# Editing a minibinder against an ASCH domain protein

The target was an ASCH domain-containing protein from a Candidatus Pacearchaeota archaeon, and the sequence used may be just one domain of it.

Target sequence: MSESILRFAKGYKESIERGEKKITIRKGIVKDIFPYSLQRTNLGFLLKIKSVLYTTFGRVPISDYKDDGFKTHIELMQKMGEFYTDVVLEDMCTVIRFEKGG

Starting minibinder, 94 residues: LKFNASAEELEKMRNIALKRTGAKKDDAAMVFLQFEKKGGKEYERFLIMLEGEPPVVLKFVLENGKVKLVKEKKISREEAKKLIEKLAKELEKQ

Predicted structure:
């Protein structure tokens, strides 16, 4: 089990528990997250990691950002701008798919 | 390591991998590995893991938005973990 904590806004707790939120897209390279591993969170439960993709924001597969609720790469970048200063499509990101693991 | 595949090419590779294994997107652990250029051709490797099955590395040749599966290799779960660790370290250096 990873020693790091994958942090979510607390409003996501129920949607993750229901399986509605199953993907997160993080700026940079999120290390030590592996497929089929259990990942600690700040929500009081573990996540079972399904997939990890390292790419750039502009190369996130269409179904990945649509599964995270965005219609276009532009909409994704608008949201990322709320969390990251000066984020651009060429920035590296980590796309993590998961389900509630425990 | 370099990303050369477009978002559309990555989607196609994932779709081929899922179809080949019979998996749904939410039922398989999947990792896009770094592409490789060799002998004037561009390749991308894709790792797919299903619960209860050996991990599989698929190798695709890339050609102007078209992708073709050219190699499939089963590997151990330990080898798969090392590949993911190596990829993450290499990307961190870039």
């Amino acid at each position: 089990m990873s020693e790091s904590i994958l942090r979510f806004a607390k409003g996501y707790k129920e949607s993750i528990e229901r399986g509605e939120k199953k993907i997160t897209i993080r700026k940079g390279i999120v290390k030590d997250i592996f497929p089929y591993s259990l990942q600690r969170t700040n929500l009081g439960f573990l996540l079972k990691i399904k997939s990890v993709l390292y790419t750039t924001f502009g190369r996130v597969p269409i179904s990945d950002y649509k599964d995270d609720g965005f219609k276009t790469h532009i909409e994704l970048m608008q949201k990322m701008g709320e969390f990251y200063t000066d984020v651009v499509l060429e920035d590296m990101c980590t796309v993590i798919r998961f389900e509630k693991g425990g | 390591l370099k990303f050369n595949a477009s978002a559309e090419e990555l989607e196609k590779m994932r779709n081929i991998a899922l179809k080949r294994t019979g998996a749904k997107k939410d039922d398989a652990a999947m990792v896009f590995l770094q592409f490789e250029k060799k002998g004037g051709k561009e390749y991308e490797r894709f790792l797919i893991m299903l619960e209860g099955e050996p991990p599989v590395v698929l190798k695709f040749v890339l050609e102007n938005g078209k992708v073709k599966l050219v190699k499939e290799k089963k590997i151990s779960r330990e080898e798969a973990k090392k590949l993911i660790e190596k990829l993450a370290k290499e990307l961190e250096k870039q």

The site centred on a target strand running through K50, V52, L53 and Y54. On one side lay P35 and Y36. On the other, a loop carrying R59 and P61 led into a polar helical patch of S63, D64 and D67, near R97. The starting binder laid its first strand along the target's strand, with its first helix at the polar patch and its second near Y54.

All structures and binding changes here were computed by a model, and none was observed in an experiment. Each round edited the baseline, meaning the best design so far.

## Round 1

A7T+A28E+A29Y+E85A was predicted to bind worse than the starting design. In a binder loop, E28 gained a salt bridge to target K48. On the first strand, however, Y29 lacked the alanine's packing on target P35 and Y36, and the binder's V31 and F32 also lost contacts. The bulky tyrosine may have unsettled the strand, though the edits were not tested separately. The starting design remained the baseline.

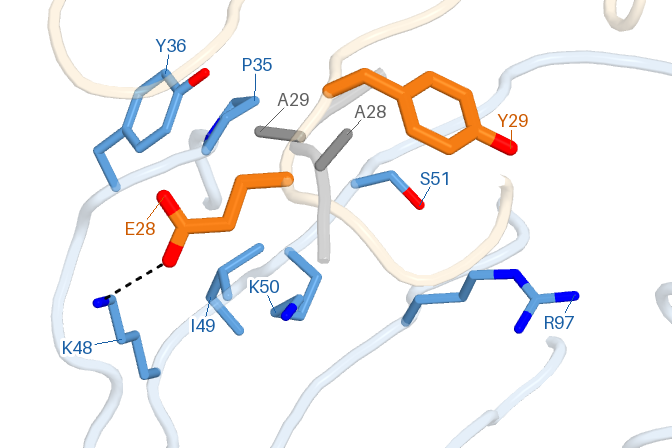
A29Y and A28E near target P35, Y36, K48 and K50, with old side chains gray, new ones orange and target residues blue. Dashes in these pictures mark polar contacts in a single prediction; the description keeps to bonds found in a majority of the models.

## Round 2

M30Q+I84L was predicted to be harmless, with no clear gain, and was not kept. The binder's M30 had made backbone hydrogen bonds to target K50 and V52, and Q30 retained only the latter. On the second helix, L84 still packed on target F34 but no longer reached P35. New packing by the binder's first helix may have offset these losses.

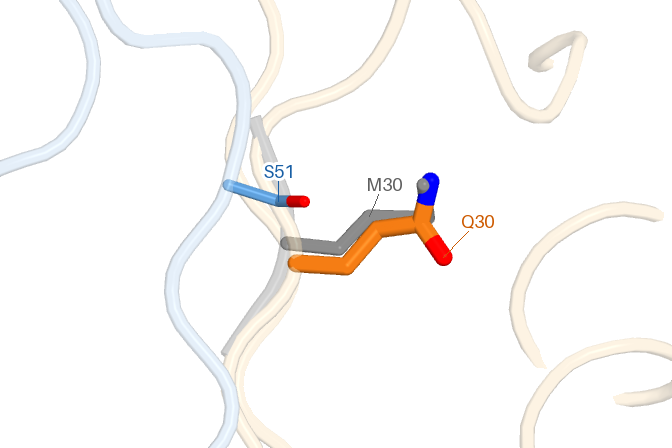
M30Q beside target S51.

## Round 3

R14Y+K81L+I84L+E85D was far inferior by the score and was dropped. The model could not place this binder reliably, so its new contacts were unknown. On the first helix, R14 had hydrogen-bonded to target S63 and formed a salt bridge with D64, which uncharged tyrosine cannot do. The other edits all changed residues that had rested on target F34, so either region could have been responsible.

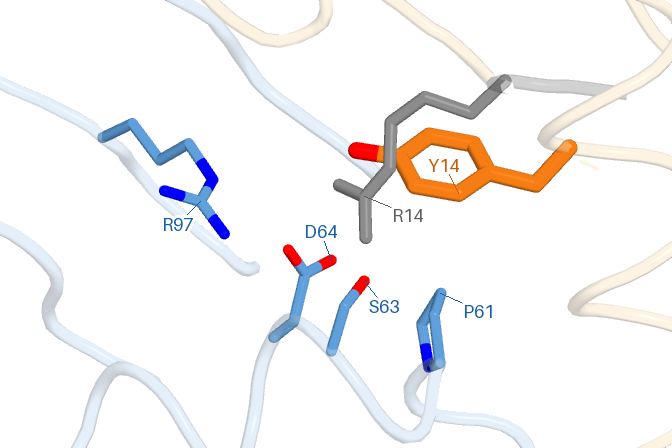
R14Y with target P61, S63, D64 and R97.

## Round 4

V31Q was predicted to bind better and became the baseline. On the binder's first strand, valine had packed on target P35. Glutamine instead lay against target L53 and Y54 and hydrogen-bonded to the Y54 backbone. A longer side chain ending in an amide can satisfy exposed backbone groups, which valine cannot. That plausibly explained the gain, even though the neighbouring M30 lost its backbone hydrogen bonds to the target.

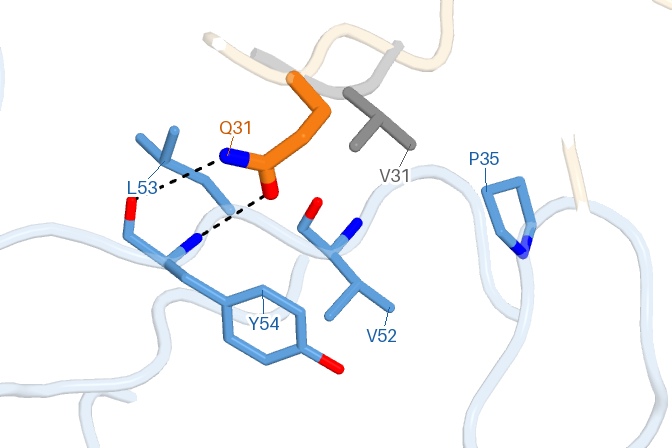
V31Q among target P35, V52, L53 and Y54.

## Round 5

M30R was predicted to be harmful, so methionine stayed. It had only brushed the target strand, whereas arginine packed on target S51. Meanwhile, the binder's F3, R14 and A29 lost packing on target T55, P61 and S51, respectively. Arginine found no salt bridge, and accommodating it may have cost more than its new contact returned.

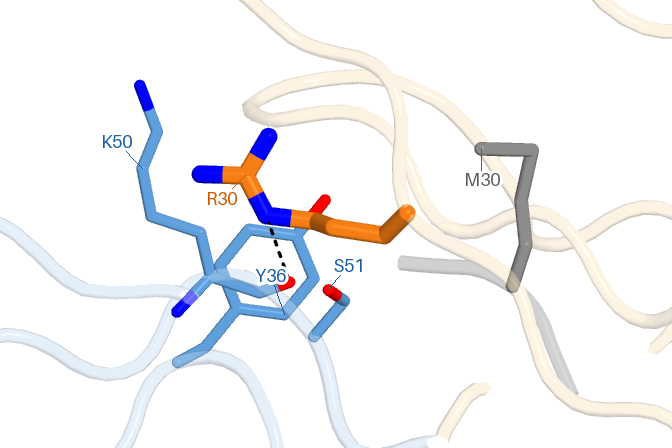
M30R near target Y36, K50 and S51.

## Round 6

The pair A29D+A88V was superior by the score and was carried forward. On the binder's strand, D29 kept the alanine's packing on target P35 and S51, gave up Y36, and hydrogen-bonded to the V52 backbone. The binder's Q31 now bonded to that residue's backbone too. On the second helix, V88 stayed on target Y54 and traded K31 for I29, a natural partner for a branched hydrophobic side chain. Either edit, or both, could have supplied the gain.

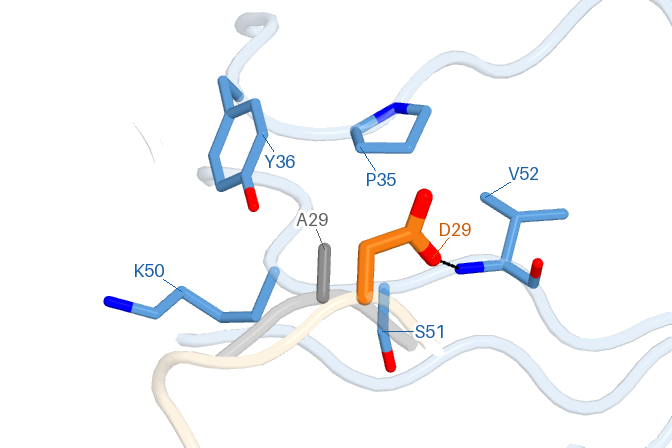
A29D with target P35, Y36, S51 and V52.

## Round 7

F3L+L10V+M30P+F32L was predicted to be damaging and was discarded. The binder's L3 gained packing on target R59, V10 shifted from R59 to P61, and L32 kept L53 but lost P61. The binder's K25 also lost its hydrogen bond to target S63, while D29 came near the like-charged target D64. Proline lacks a backbone NH and fits poorly in most strands, making P30 a reasonable but unproven suspect.

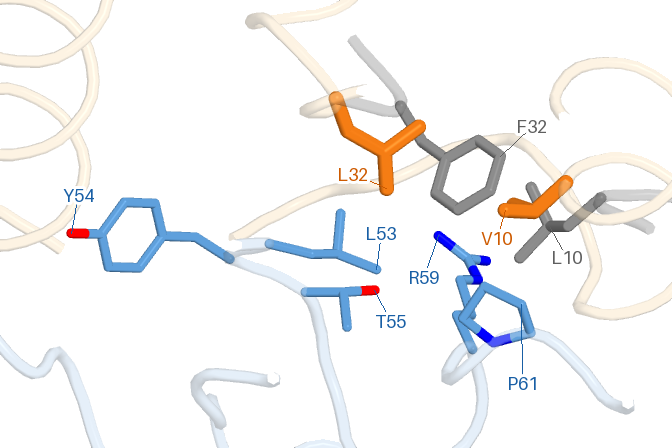
F32L and L10V near target L53, Y54, R59 and P61.

## Round 8

With M30L, the design was predicted to bind worse, and the baseline stood. Both side chains only grazed the target strand around V52 and L53. The losses appeared at the binder's far end, where E92 left target M92 and Q94 lost a hydrogen bond to the backbone of target E90. The local contacts did not explain the result.

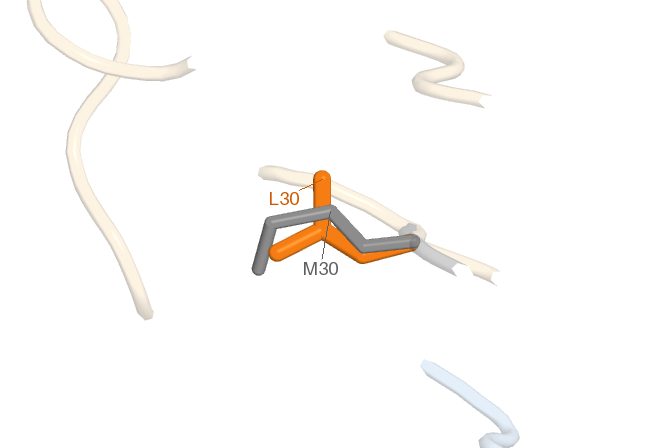
M30L, with no target residue close enough to be drawn.

## Round 9

F3W was predicted to be tolerated, scoring about level with the baseline, and was not adopted. By this stage, the phenylalanine in the binder's N-terminal loop had no stable contact with the target, and tryptophan made none either. A larger ring apparently offered little while it had nothing to rest on.

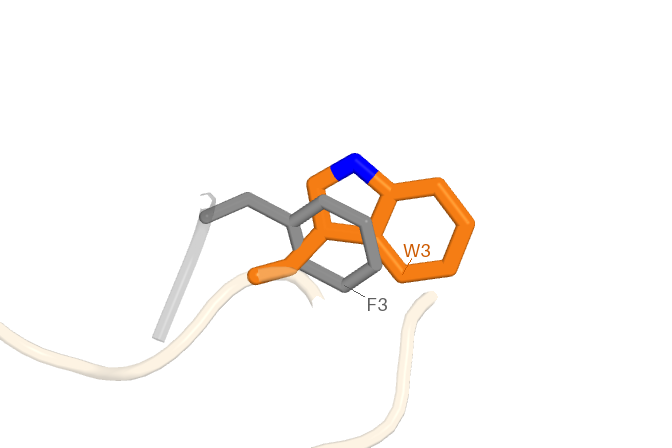
F3W, with no target residue within drawing distance.

## Round 10

L50H proved inferior by the score and was set aside. In the loop after the binder's second strand, leucine and histidine alike made only glancing contact with target Y36. The adjacent E51 lost its backbone hydrogen bond to Y36, however, and contacts along the binder's second helix shifted. The effect was probably indirect, perhaps through the shape of the loop.

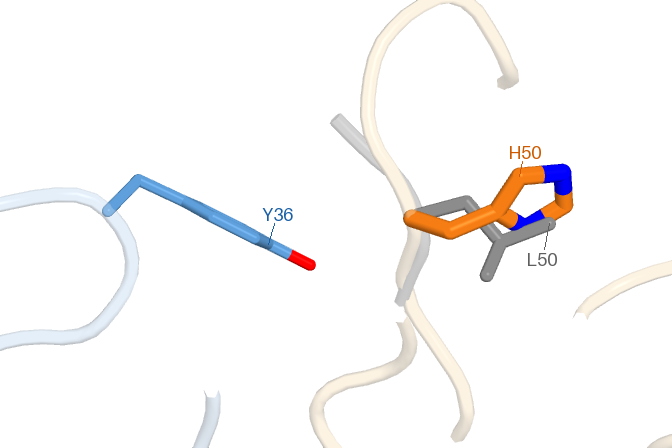
L50H beside target Y36.

## Round 11

F3W+T21K+M30F+F32L was predicted to be advantageous and gave the next baseline. Unlike the phenylalanine it replaced, the binder's W3 packed on target T55, R59 and M92, and its backbone hydrogen-bonded to R59. On the strand, F30 settled onto target L53, which methionine had only skimmed, while L32 largely withdrew from L53 and left P61. Position 21, on the first helix, had no lasting target contact before or after.

F3W alone had made no difference, and F32L had appeared in a losing set. The edits may therefore have cooperated, with F30 taking over L53 and the pose shifting to seat the tryptophan.

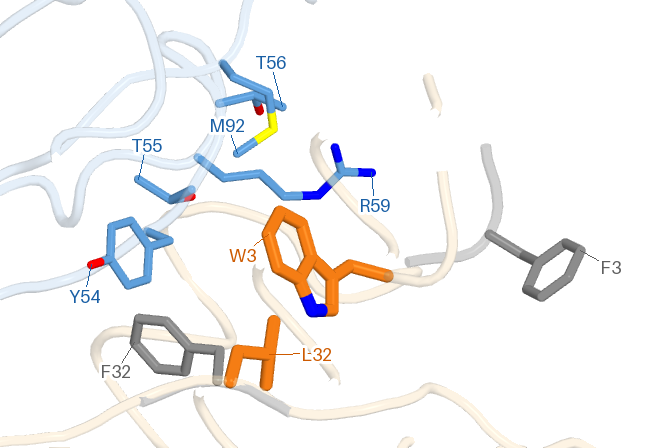
F3W and F32L near target Y54, T55, R59 and M92, with the old binder laid onto the new pose.

## Round 12

E8K left predicted binding essentially unchanged and was not retained. On the binder's first helix, glutamate had scarcely reached target I62, and lysine made no persistent contact. Charge reversal probably mattered little because the position lay at the fringe of the interface.

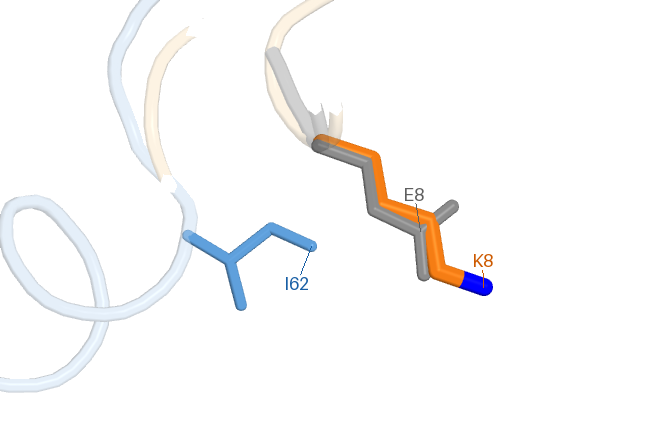
E8K near target I62.

## Round 13

D26L+A28V+L50P+E51D was predicted to bind far worse and was rejected. All four edits lay in binder loops. D26 had formed salt bridges with target K22 and R97, whereas L26 merely packed on R97. The shorter D51 stayed on target Y36 but lost the salt bridge to K48. Positions 28 and 50 remained marginal contacts. Losing charge pairs in both loops was a likely cause, although proline might also have distorted its loop.

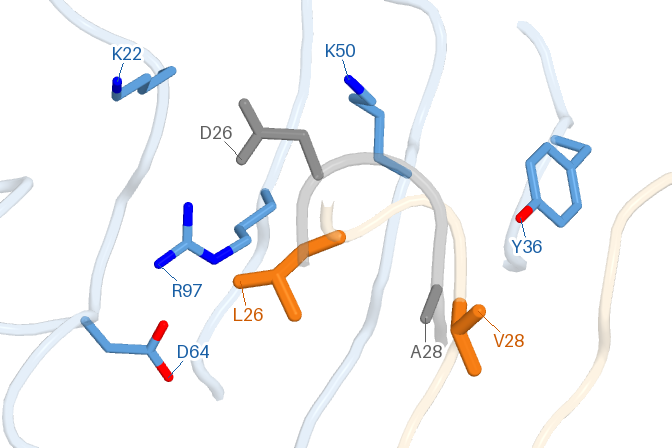
D26L and A28V near target K22, Y36, K50 and R97.

## Round 14

L1H+E11D+D29I+L91K was predicted to be very harmful, leaving the baseline in place. Binder position 1 stayed clear of the target, and D11 preserved the glutamate's hydrogen bonds to target I62 and S63. The clearer losses lay elsewhere. At binder position 29, isoleucine could not hydrogen-bond to the target's V52 backbone. On the second helix, K91 lost the leucine's packing on target I29 and put a charge against M92. Either change could have contributed.

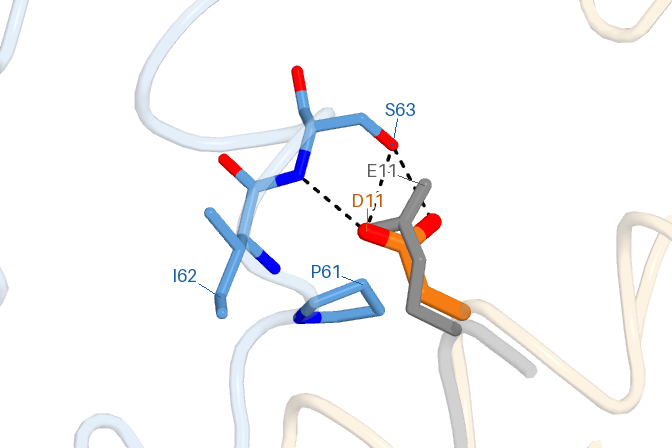
E11D with target P61, I62 and S63.

## Round 15

By the score, A7Q+Q31E was far inferior, and it was not taken further. On the binder's first helix, Q7 added packing on target V60 and I62 and a hydrogen bond to the V60 backbone. E31 kept the glutamine's contacts with target Y54, though the binder's F30 came off L53. These contacts hardly explained so large a drop. One possibility was the cost of stripping water from a charged glutamate that had no salt-bridge partner.

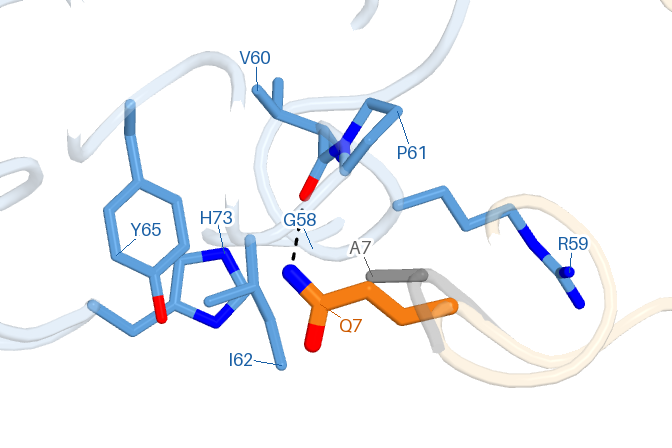
A7Q near target R59, V60, P61 and I62.

## Round 16

L1H+A7L+Q31M+L91M was predicted to be severely damaging and was abandoned. No trustworthy binding geometry emerged, so only the old contacts could be read. The binder's A7 had packed on target R59, L91 on I29 and M92, and Q31 had hydrogen-bonded to the Y54 backbone. Methionine lacks the amide for that bond, but the larger residue at position 7 might also have interfered.

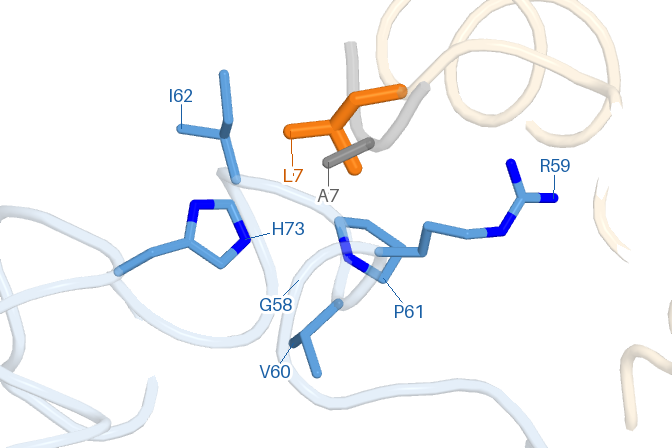
A7L near target R59, V60, P61 and I62.

## Round 17

The design carrying L1A+K25H+D29E+L50M was predicted to bind much worse and did not replace the baseline. In the binder's loop, K25 had hydrogen-bonded to target S63 and formed a salt bridge with D67. Histidine, shorter and mostly neutral, bonded to D64 and R97 instead, and the neighbouring D26 lost its salt bridge to target K22. The binder's E29 kept the aspartate's charge but lost its bond to the target's V52 backbone, suggesting that length mattered. Binder positions 1 and 50 still had little or no target contact.

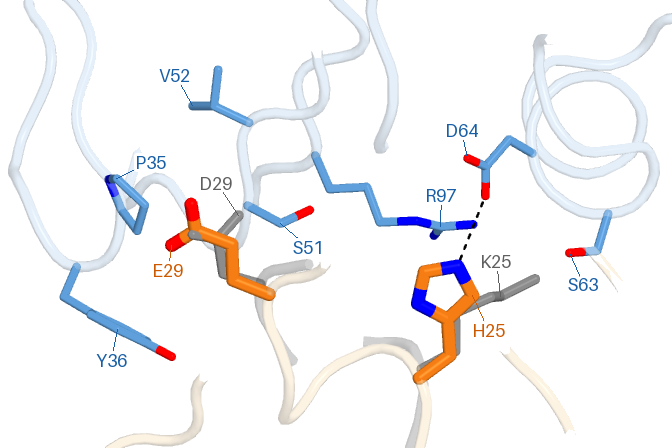
D29E and K25H with target P35, S51, V52, S63, D64 and R97.

## The best design and what the target wants

The best design came from round 11 and carried F3W+T21K+A29D+M30F+V31Q+F32L+A88V. It was predicted to bind far better than the start, with a confidently modelled interface.

Final sequence: LKWNASAEELEKMRNIALKRKGAKKDDADFQLLQFEKKGGKEYERFLIMLEGEPPVVLKFVLENGKVKLVKEKKISREEAKKLIEKLVKELEKQ

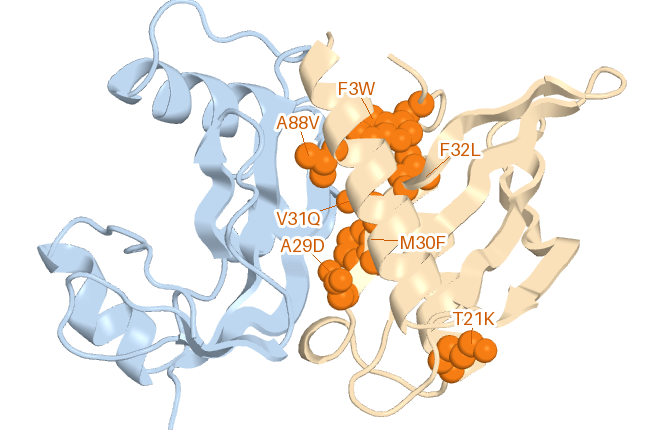
The whole final complex, with the target pale blue, the binder pale orange and side chains that differ from the start as orange spheres.

Along the target's strand, the predictions favor polar side chains that reach its backbone: aspartate at binder position 29 for V52, and glutamine at 31 for Y54. Glutamine has the firmest support, since V31Q was helpful by the score on its own. Between them, phenylalanine at 30 covers target L53, though it was tried only alongside other edits.

On the flanks, the predictions favor hydrophobic packing. Binder W3 rests on target T55, R59 and M92, but only did so with its accompanying edits. Binder L10 meets target P61, and V88 and L91 share target I29. The polar contacts are also worth preserving: binder E11 and R14 at target S63, with R14 paired to D64; binder K25 with target D67; binder D26 with target K22 and R97; and binder E51 with target K48.

The predictions argue against arginine or leucine at binder position 30 and histidine at 50, each harmful alone. More tentatively, since the evidence came from combined edits, they argue against replacing D29 or Q31, enlarging A7, charging position 91, putting proline at 30 or 50, and breaking the salt bridges.